# Fitting a minibinder to an aminotransferase surface

The site posed a problem of mixed chemistry: exposed backbone that needed hydrogen-bond partners lay among aromatic, aliphatic and charged side chains. It belonged to an aminotransferase class I/class II large domain-containing protein from a Dehalococcoidia bacterium, and an 81-residue minibinder met it mainly with a loop and its second helix. All structures and binding effects described here were computed, not measured.

Target sequence: MMEKFRIRRKIVHEGLNSIEGIDCRLPLGAFYAFPNISGTGLTSSEFAGKAFDEYGVALLSGTAFGKYGDNYIRISFANSEDNLSLAIDRLSKMIKDLH

Starting binder: RPLPERYIVLIHIESKDPILRAALARARARFMPRLERLARQGPAVREEFRRALAEYEAVVRRLREERDARRAARGLEPDDQ

Predicted starting complex, target first:
């Protein structure tokens, strides 16, 4: 039980930090990461919109969580390991495809 | 460009504030089964999925604004938790 949460957190934390322009501090909770995506050149809304429209990942922009959320997204890791890995792969491809 | 066959939903919204946490749990129960069903159907229902996601986001935003208003009435700053 506890090991599965640790694995999911590791997948998301390490996976996000492998993506150019994304800086994700180690999540303190069991349910989500709050990566800084300002290095990608996208706003939070652009990132969330593109992930949804073109890459099949549904997430909320950071602006839903406060006025300073424009540089962040919130990513839940309350999901299966396979889904988290696939979502990370899709986001990685999204950033690579920017140029 | 081909779209993925299904969406992956990475949304879980939580709070340390007991009132907001309870309201978020109710909103999650209301919306997540529909969102997960739409996600499994994939691009064919993309516009319905987009509308459902926008509805959920609007509810979450309103609930957080209500929490912020309660905190302001107590002389506290907005809380992102």
């Amino acid at each position: 039980m506890m090991e599965k949460f640790r694995i999911r957190r590791k997948i998301v934390h390490e996976g996000l930090n492998s993506i150019e322009g994304i800086d994700c501090r180690l999540p303190l909770g069991a349910f989500y990461a709050f990566p800084n995506i300002s290095g990608t050149g996208l706003t939070s809304s652009e990132f969330a919109g593109k992930a949804f429209d073109e890459y099949g990942v549904a997430l909320l922009s950071g602006t839903a969580f406060g006025k300073y959320g424009d540089n962040y997204i919130r990513i839940s890791f309350a999901n299966s390991e396979d889904n988290l890995s696939l979502a990370i792969d899709r986001l990685s491809k999204m950033i690579k495809d920017l140029h | 460009r081909p779209l993925p066959e299904r969406y992956i939903v990475l949304i879980h919204i939580e709070s340390k504030d007991p009132i907001l946490r309870a309201a978020l749990a109710r909103a999650r129960a209301r919306f997540m089964p529909r969102l997960e069903r739409l996600a499994r159907q994939g691009p064919a229902v993309r516009e319905e999925f987009r509308r459902a996601l926008a509805e959920y986001e609007a509810v979450v935003r309103r609930l957080r604004e209500e929490r912020d208003a309660r905190r302001a009435a107590r002389g506290l700053e907005p809380d992102d938790q």

Every substitution was made in the binder, and each trial was compared with the parent sequence, the best design up to that point.

## Trial 1: p.Leu10Phe and p.Glu57Gln

Leu10, in the loop, lay against target Val57, Ile75 and Ala87 and paired its backbone with target Ala58 and Ser76. Glu57, on the helix, touched target Leu60. Introducing both substitutions brought a decline in predicted binding.

Phe10 reached more hydrophobic residues but lost the bond to Ser76, while Gln57 hydrogen-bonded to target Ser61. The ring may have pried the backbones apart.

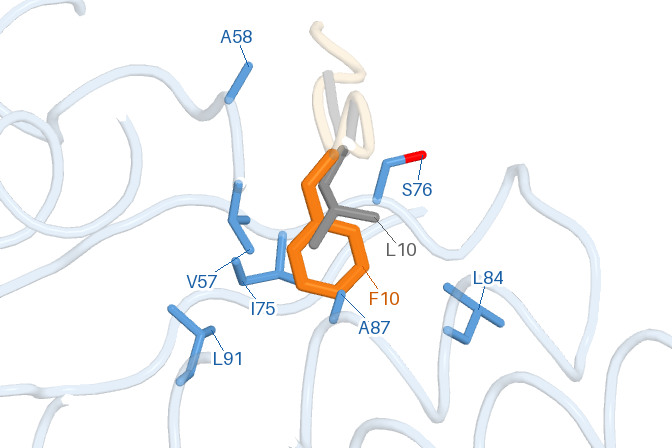
The p.Leu10Phe site, with the old side chain gray, the new one orange, and target residues including Ile75, Ser76 and Ala87 blue. The close-ups each come from a single predicted structure, whose polar contacts are dashed; the discussion ignores those that don't recur across predictions.

## Trial 2: p.Ile8Phe and p.Val9Asp

Ile8 paired with the backbone of target Gly56 and Ala58 and rested against target Asn83, Leu86, Ala87 and Arg90. Val9 made a backbone hydrogen bond to target Asn79. Modelled engagement of the target waned sharply.

No reliable placement of the binder emerged. Crowding by the ring or the cost of desolvating aspartate could have been responsible.

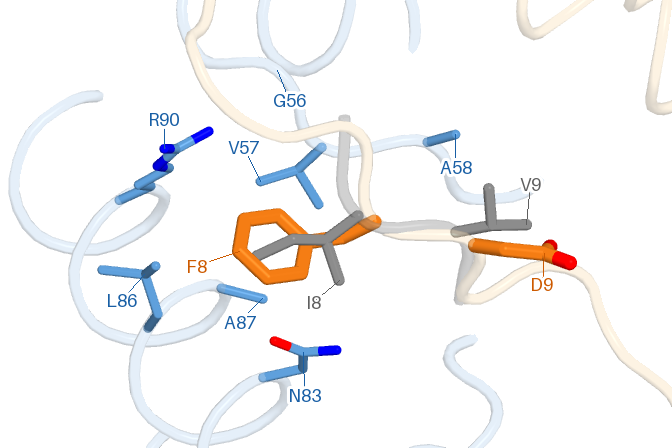
The p.Ile8Phe and p.Val9Asp sites, with target Gly56, Ala58, Leu86 and Arg90.

## Trial 3: p.Leu10Ala and p.His12Asp

Leu10 occupied its hydrophobic patch, and His12, further along the loop, touched target Phe31. With both substitutions, the complex was predicted to form less readily.

Ala10 kept both backbone bonds but none of the packing, and Asp12 moved to target Ser76. Lost hydrophobic contact and the new charge were both plausible causes.

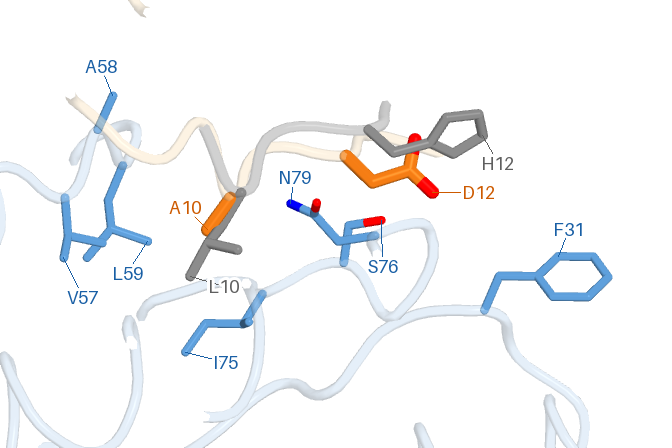
The p.Leu10Ala and p.His12Asp sites, with target Phe31, Val57, Ile75 and Ser76.

## Trial 4: p.His12Ala

This time His12 alone was changed, removing its ring from beside target Phe31. The computed effect on binding was positive, and Ala12 entered the parent sequence.

Alanine settled against target Tyr32 and Ser76, and binder Glu14 gained a backbone hydrogen bond to target Arg74, although some neighbouring packing was lost. The small side chain probably let the loop seat more comfortably.

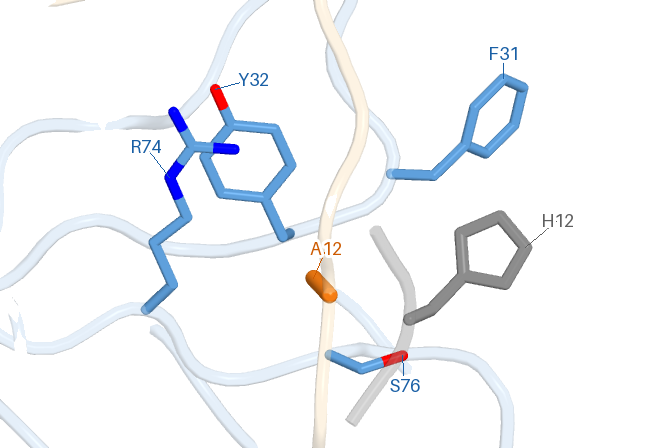
The p.His12Ala site, with target Phe31, Tyr32, Arg74 and Ser76.

## Trial 5: p.Ile8Ser and p.Glu14Trp

Ile8 leaned on the target helix around Leu86, while loop residue Glu14 touched target Tyr32 and bonded to Arg74. Introducing the pair lowered predicted binding.

Trp14 preserved the glutamate's contacts. Ser8 kept the backbone pairing and hydrogen-bonded to target Arg90, but gave up isoleucine's packing, which seemed the likelier cost.

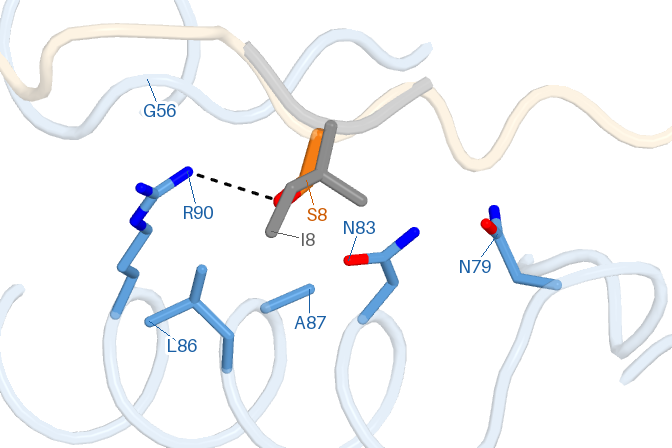
The p.Ile8Ser site, with target Asn83, Leu86, Ala87 and Arg90.

## Trial 6: p.Tyr7Lys

Tyr7, in the loop, lay over target Phe52 and Gly56. Predicted engagement by the lysine variant fell steeply.

The complex could not be modelled with confidence, so no contacts explained the result. Repulsion from nearby target Arg90 was one possibility.

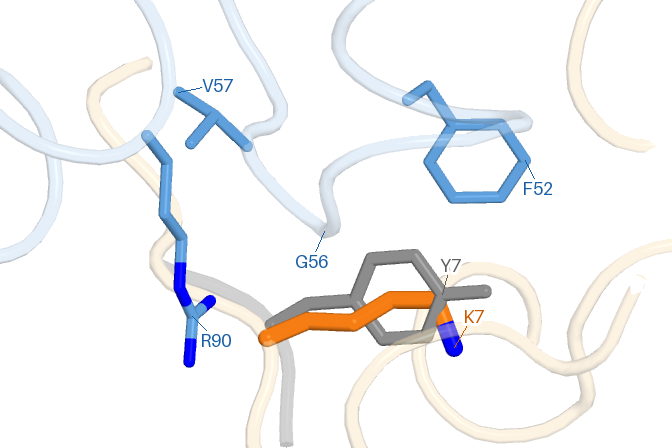
The p.Tyr7Lys site, with target Phe52, Gly56, Val57 and Arg90.

## Trial 7: p.Ala12Asp

Ala12 fitted against target Tyr32 and Ser76. With aspartate there, the complex was expected to form far less readily.

Asp12 only grazed target Ser76 and Ala78, and the binder's helix lost contacts with target Leu60 and Ala64. A carboxylate was probably costly in a confined spot where it found no salt bridge.

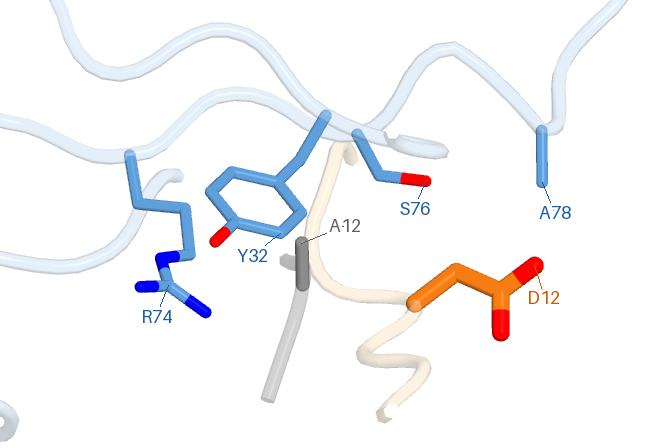
The p.Ala12Asp site, with target Tyr32, Arg74, Ser76 and Ala78.

## Trial 8: p.Ala12Met

The same methyl group beside target Tyr32 and Ser76 gave way to a long, uncharged side chain. The effect on modelled binding was negative.

Met12 made only glancing contacts, and binder Glu14 lost its hold on target Tyr32 and Arg74. The loop's contacts resembled those seen with histidine, suggesting that bulk was a problem even without charge.

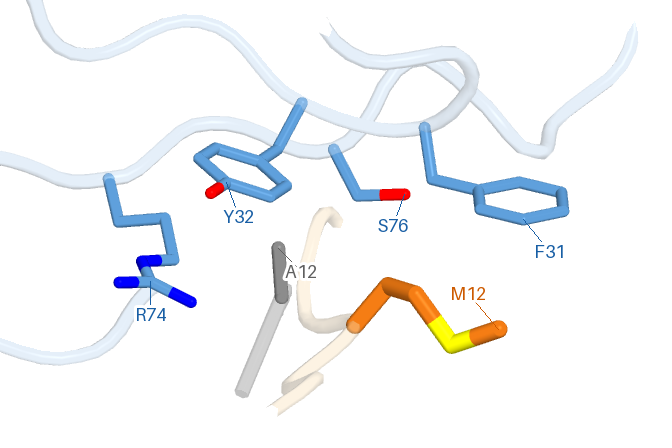
The p.Ala12Met site, with target Phe31, Tyr32, Arg74 and Ser76.

## Trial 9: p.Val9Thr and p.Arg64Tyr

Val9 made its backbone bond to target Asn79, and helical Arg64 touched target Phe65 and Gly66. These substitutions produced no appreciable shift in predicted binding, and neither was kept.

Thr9 retained the bond, while Tyr64 stayed on Phe65 and hydrogen-bonded to target Arg74. Gains and losses elsewhere may have cancelled.

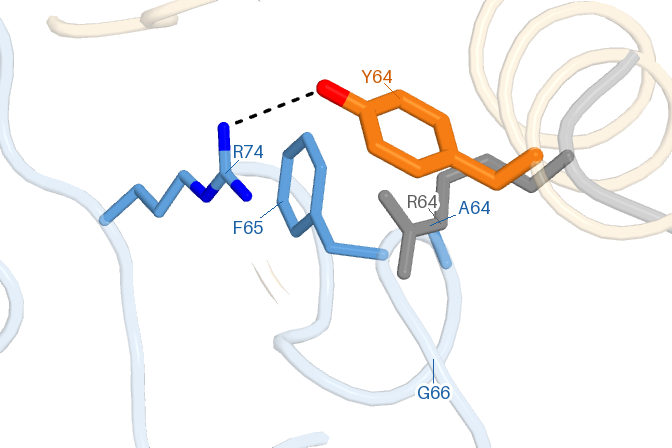
The p.Arg64Tyr site, with target Ala64, Phe65, Gly66 and Arg74.

## Trial 10: p.Phe49His and p.Arg64His

On the helix, Phe49 contacted target Phe52 and Ala58, and Arg64 lay against target Phe65 and Gly66. Computed engagement intensified, and both histidines joined the parent sequence.

His49 kept the Phe52 contact. His64 touched target Ala64 and Phe65 and hydrogen-bonded to the Ala64 backbone, while binder Arg67 bonded to that of Phe65. Better pairing with this target loop may have helped, but neither substitution was tested alone.

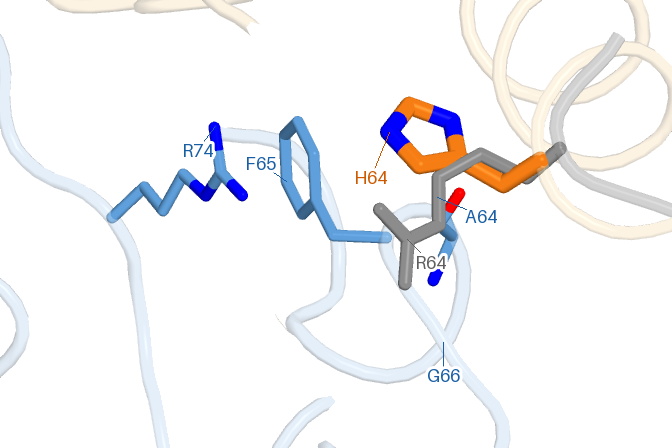
The p.Arg64His site, with target Ala64, Phe65, Gly66 and Arg74.

## Trial 11: p.Tyr7Asp and p.Pro78Ser

Tyr7 covered target Phe52 and Gly56, and Pro78, in the binder's tail, touched target Lys67 and Tyr68. The complex was predicted to form about as readily, so the parent sequence stood.

Asp7 kept only Gly56, and Ser78 made no lasting contact. The ring at position 7 thus appeared dispensable, pointing to positive charge as lysine's earlier difficulty.

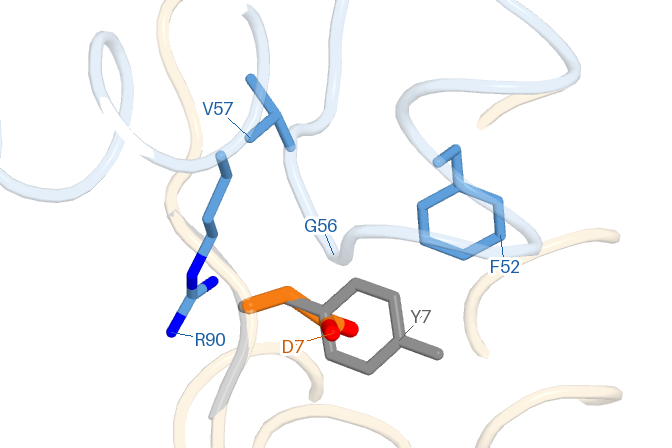
The p.Tyr7Asp site, with target Phe52, Gly56, Val57 and Arg90.

## Trial 12: p.Ala12Tyr and p.Arg61Leu

Ala12 sat against target Tyr32 and Ser76, while helical Arg61 hydrogen-bonded to target Thr63 and touched Ala64. The predicted effect on binding was negative.

Tyr12 shifted to target Phe31, and binder Glu14 lost its contacts, as it had with methionine. Leu61 could not replace the Thr63 bonds, so either change may have hurt.

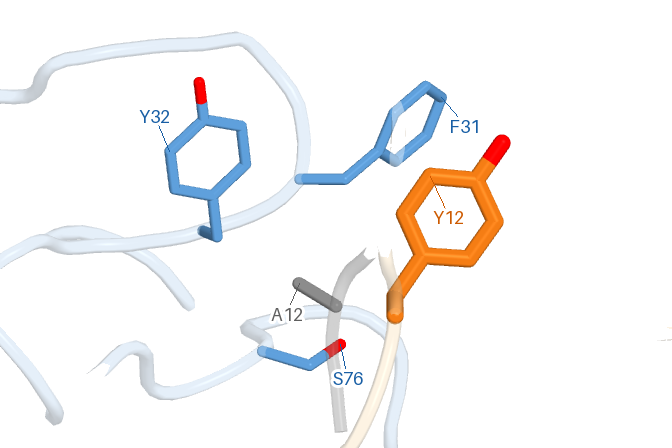
The p.Ala12Tyr site, with target Phe31, Tyr32 and Ser76.

## Trial 13: p.Glu14Trp and p.Glu57Asp

Glu14 contacted target Tyr32 and Arg74. Glu57 touched target Leu60 and Ala64 and bonded to the Ser61 backbone. Introducing both left modelled binding essentially level, and neither was retained.

Trp14 kept the backbone bond to Arg74, whereas the shorter Asp57 scarcely reached its partners. Apparently neither glutamate side chain was essential.

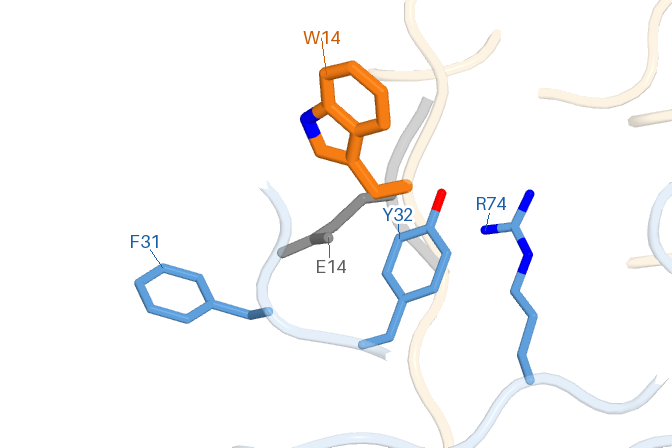
The p.Glu14Trp site, with target Phe31, Tyr32 and Arg74.

## Trial 14: p.Leu10Asn and p.Leu53Val

Leu10 now nestled among target Ile75, Asn79 and Leu84, and helical Leu53 spanned target Phe52, Ala58 and Leu60. Predicted engagement weakened greatly.

Asn10 traded backbone pairing with target Ser76 for a side-chain hydrogen bond, Val53 only brushed the surface, and binder Ala12 lost its packing. Weakening two hydrophobic contacts together likely unsettled the interface.

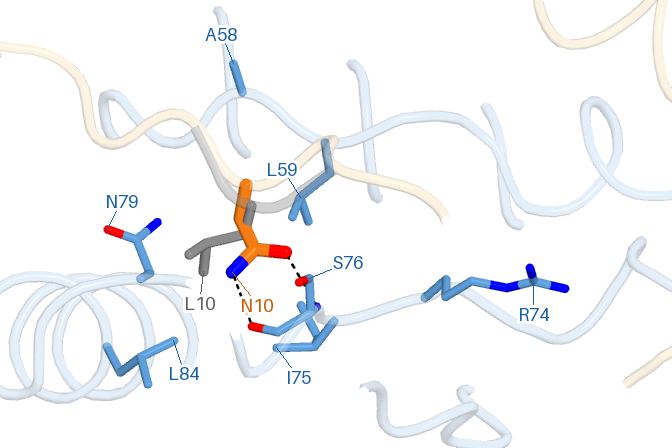
The p.Leu10Asn site, with target Ala58, Ile75, Ser76 and Leu84.

## Trial 15: p.Val9Ile and p.Leu53Phe

Val9 and Leu53 both touched target Ala58, with Leu53 also reaching Phe52 and Leu60. With both enlarged, the complex was expected to form less readily.

Phe53 added target Leu59, but binder Ile11 lost that contact and Ile9 left Ala58. The extra bulk may have made loop and helix compete for space.

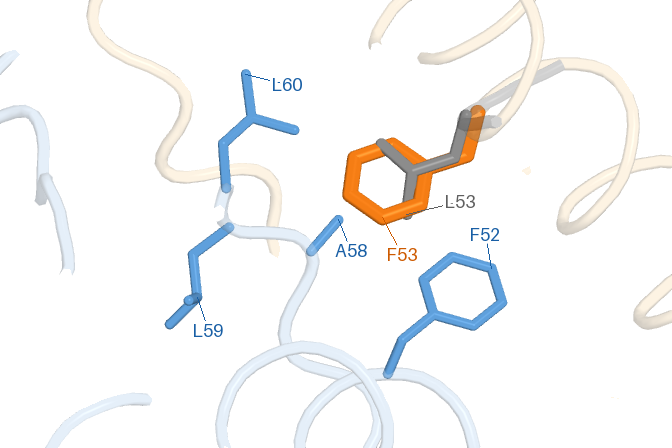
The p.Leu53Phe site, with target Phe52, Ala58, Leu59 and Leu60.

## Trial 16: p.Ile13Val and p.Arg46Lys

Loop residue Ile13 only skimmed target Phe65 and Arg74. Helical Arg46 touched target Phe52 and bonded to the Asp53 backbone. The computed effect on binding was positive, and both substitutions were carried forward.

Val13 settled onto Phe65, Lys46 added packing against Asp53, and binder Tyr7 gained a bond to the Phe52 backbone. Slimmer side chains perhaps fitted more closely, though their contributions could not be separated.

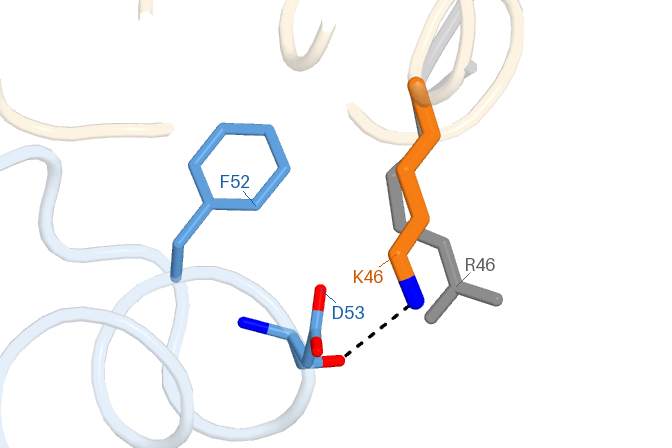
The p.Arg46Lys site, with target Phe52 and Asp53.

## Trial 17: p.Leu10Tyr

Leu10 paired with target Ala58 and Ser76 and contacted Ile75, Asn79 and Ala87. Introducing tyrosine brought a decline in predicted binding.

Like phenylalanine, Tyr10 reached more hydrophobic residues but lost the Ser76 backbone bond. As a lone substitution, it strengthened the inference that a ring here displaced the backbone.

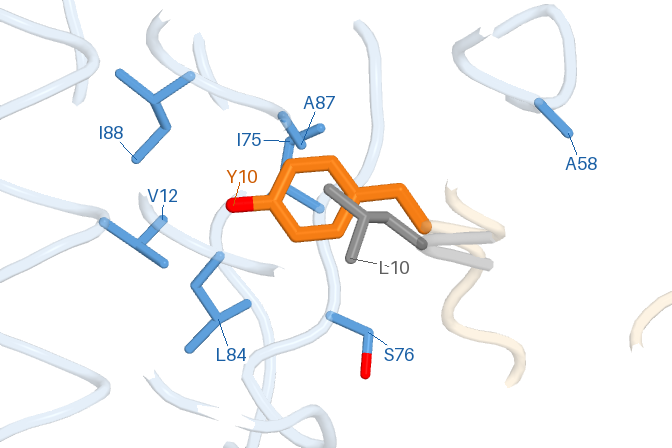
The p.Leu10Tyr site, with target Ala58, Ile75, Ser76, Leu84 and Ala87.

## Trial 18: p.Arg1Gln and p.Arg67Phe

Terminal Arg1 lay against the like-charged target Lys93, and helical Arg67 by now hardly reached target Phe65. Modelled engagement persisted largely unchanged, and the parent sequence stayed.

Gln1 grazed Lys93, and Phe67 found no stable partner. Both positions seemed peripheral, although lost helix contacts could have offset relief from repulsion.

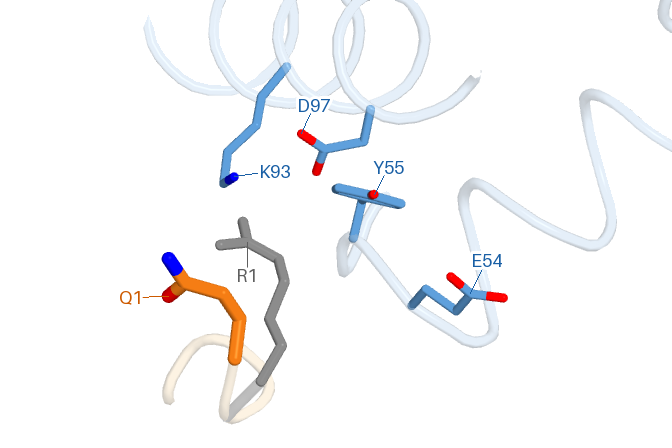
The p.Arg1Gln site, with target Glu54, Tyr55, Lys93 and Asp97.

## The resulting design

The best design carried p.His12Ala, p.Ile13Val, p.Arg46Lys, p.Phe49His and p.Arg64His. Its predicted binding was far better than that of the starting binder, and its interface was modelled with confidence.

Final binder: RPLPERYIVLIAVESKDPILRAALARARARFMPRLERLARQGPAVKEEHRRALAEYEAVVRRLHEERDARRAARGLEPDDQ

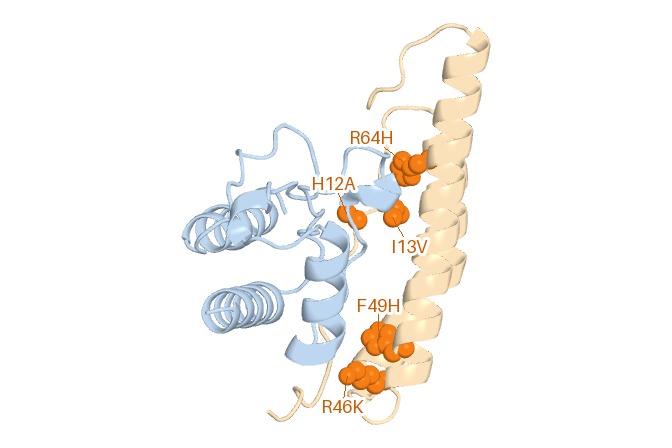
The whole final complex, with the target pale blue, the binder pale orange, and side chains that differ from the start as orange spheres.

## What this target wants from a binder

The predictions favored a loop that paired its backbone with target Gly56, Ala58 and Ser76, anchored by branched hydrophobic side chains at binder positions 8 and 10. Every variant that replaced Ile8 or Leu10, whether with an aromatic, small or polar residue, fared worse, though only p.Leu10Tyr was tested alone. The clearest preference was for alanine at position 12, against target Tyr32 and Ser76, where both bulk and negative charge were best avoided. Position 7 appeared to tolerate aspartate but not lysine.

On the binder's helix, where all the evidence came from paired substitutions, the predictions favored a medium-sized leucine at 53 over target Phe52, Ala58 and Leu60. Polar side chains flanked it: binder Lys46 and His49 by target Phe52, and binder Arg61 and His64 hydrogen-bonding to target Thr63 and Ala64. Binder positions 1, 14, 57, 67 and 78 seemed more forgiving. Overall, the models favored side chains that filled the available space while leaving the loop's backbone bonds intact.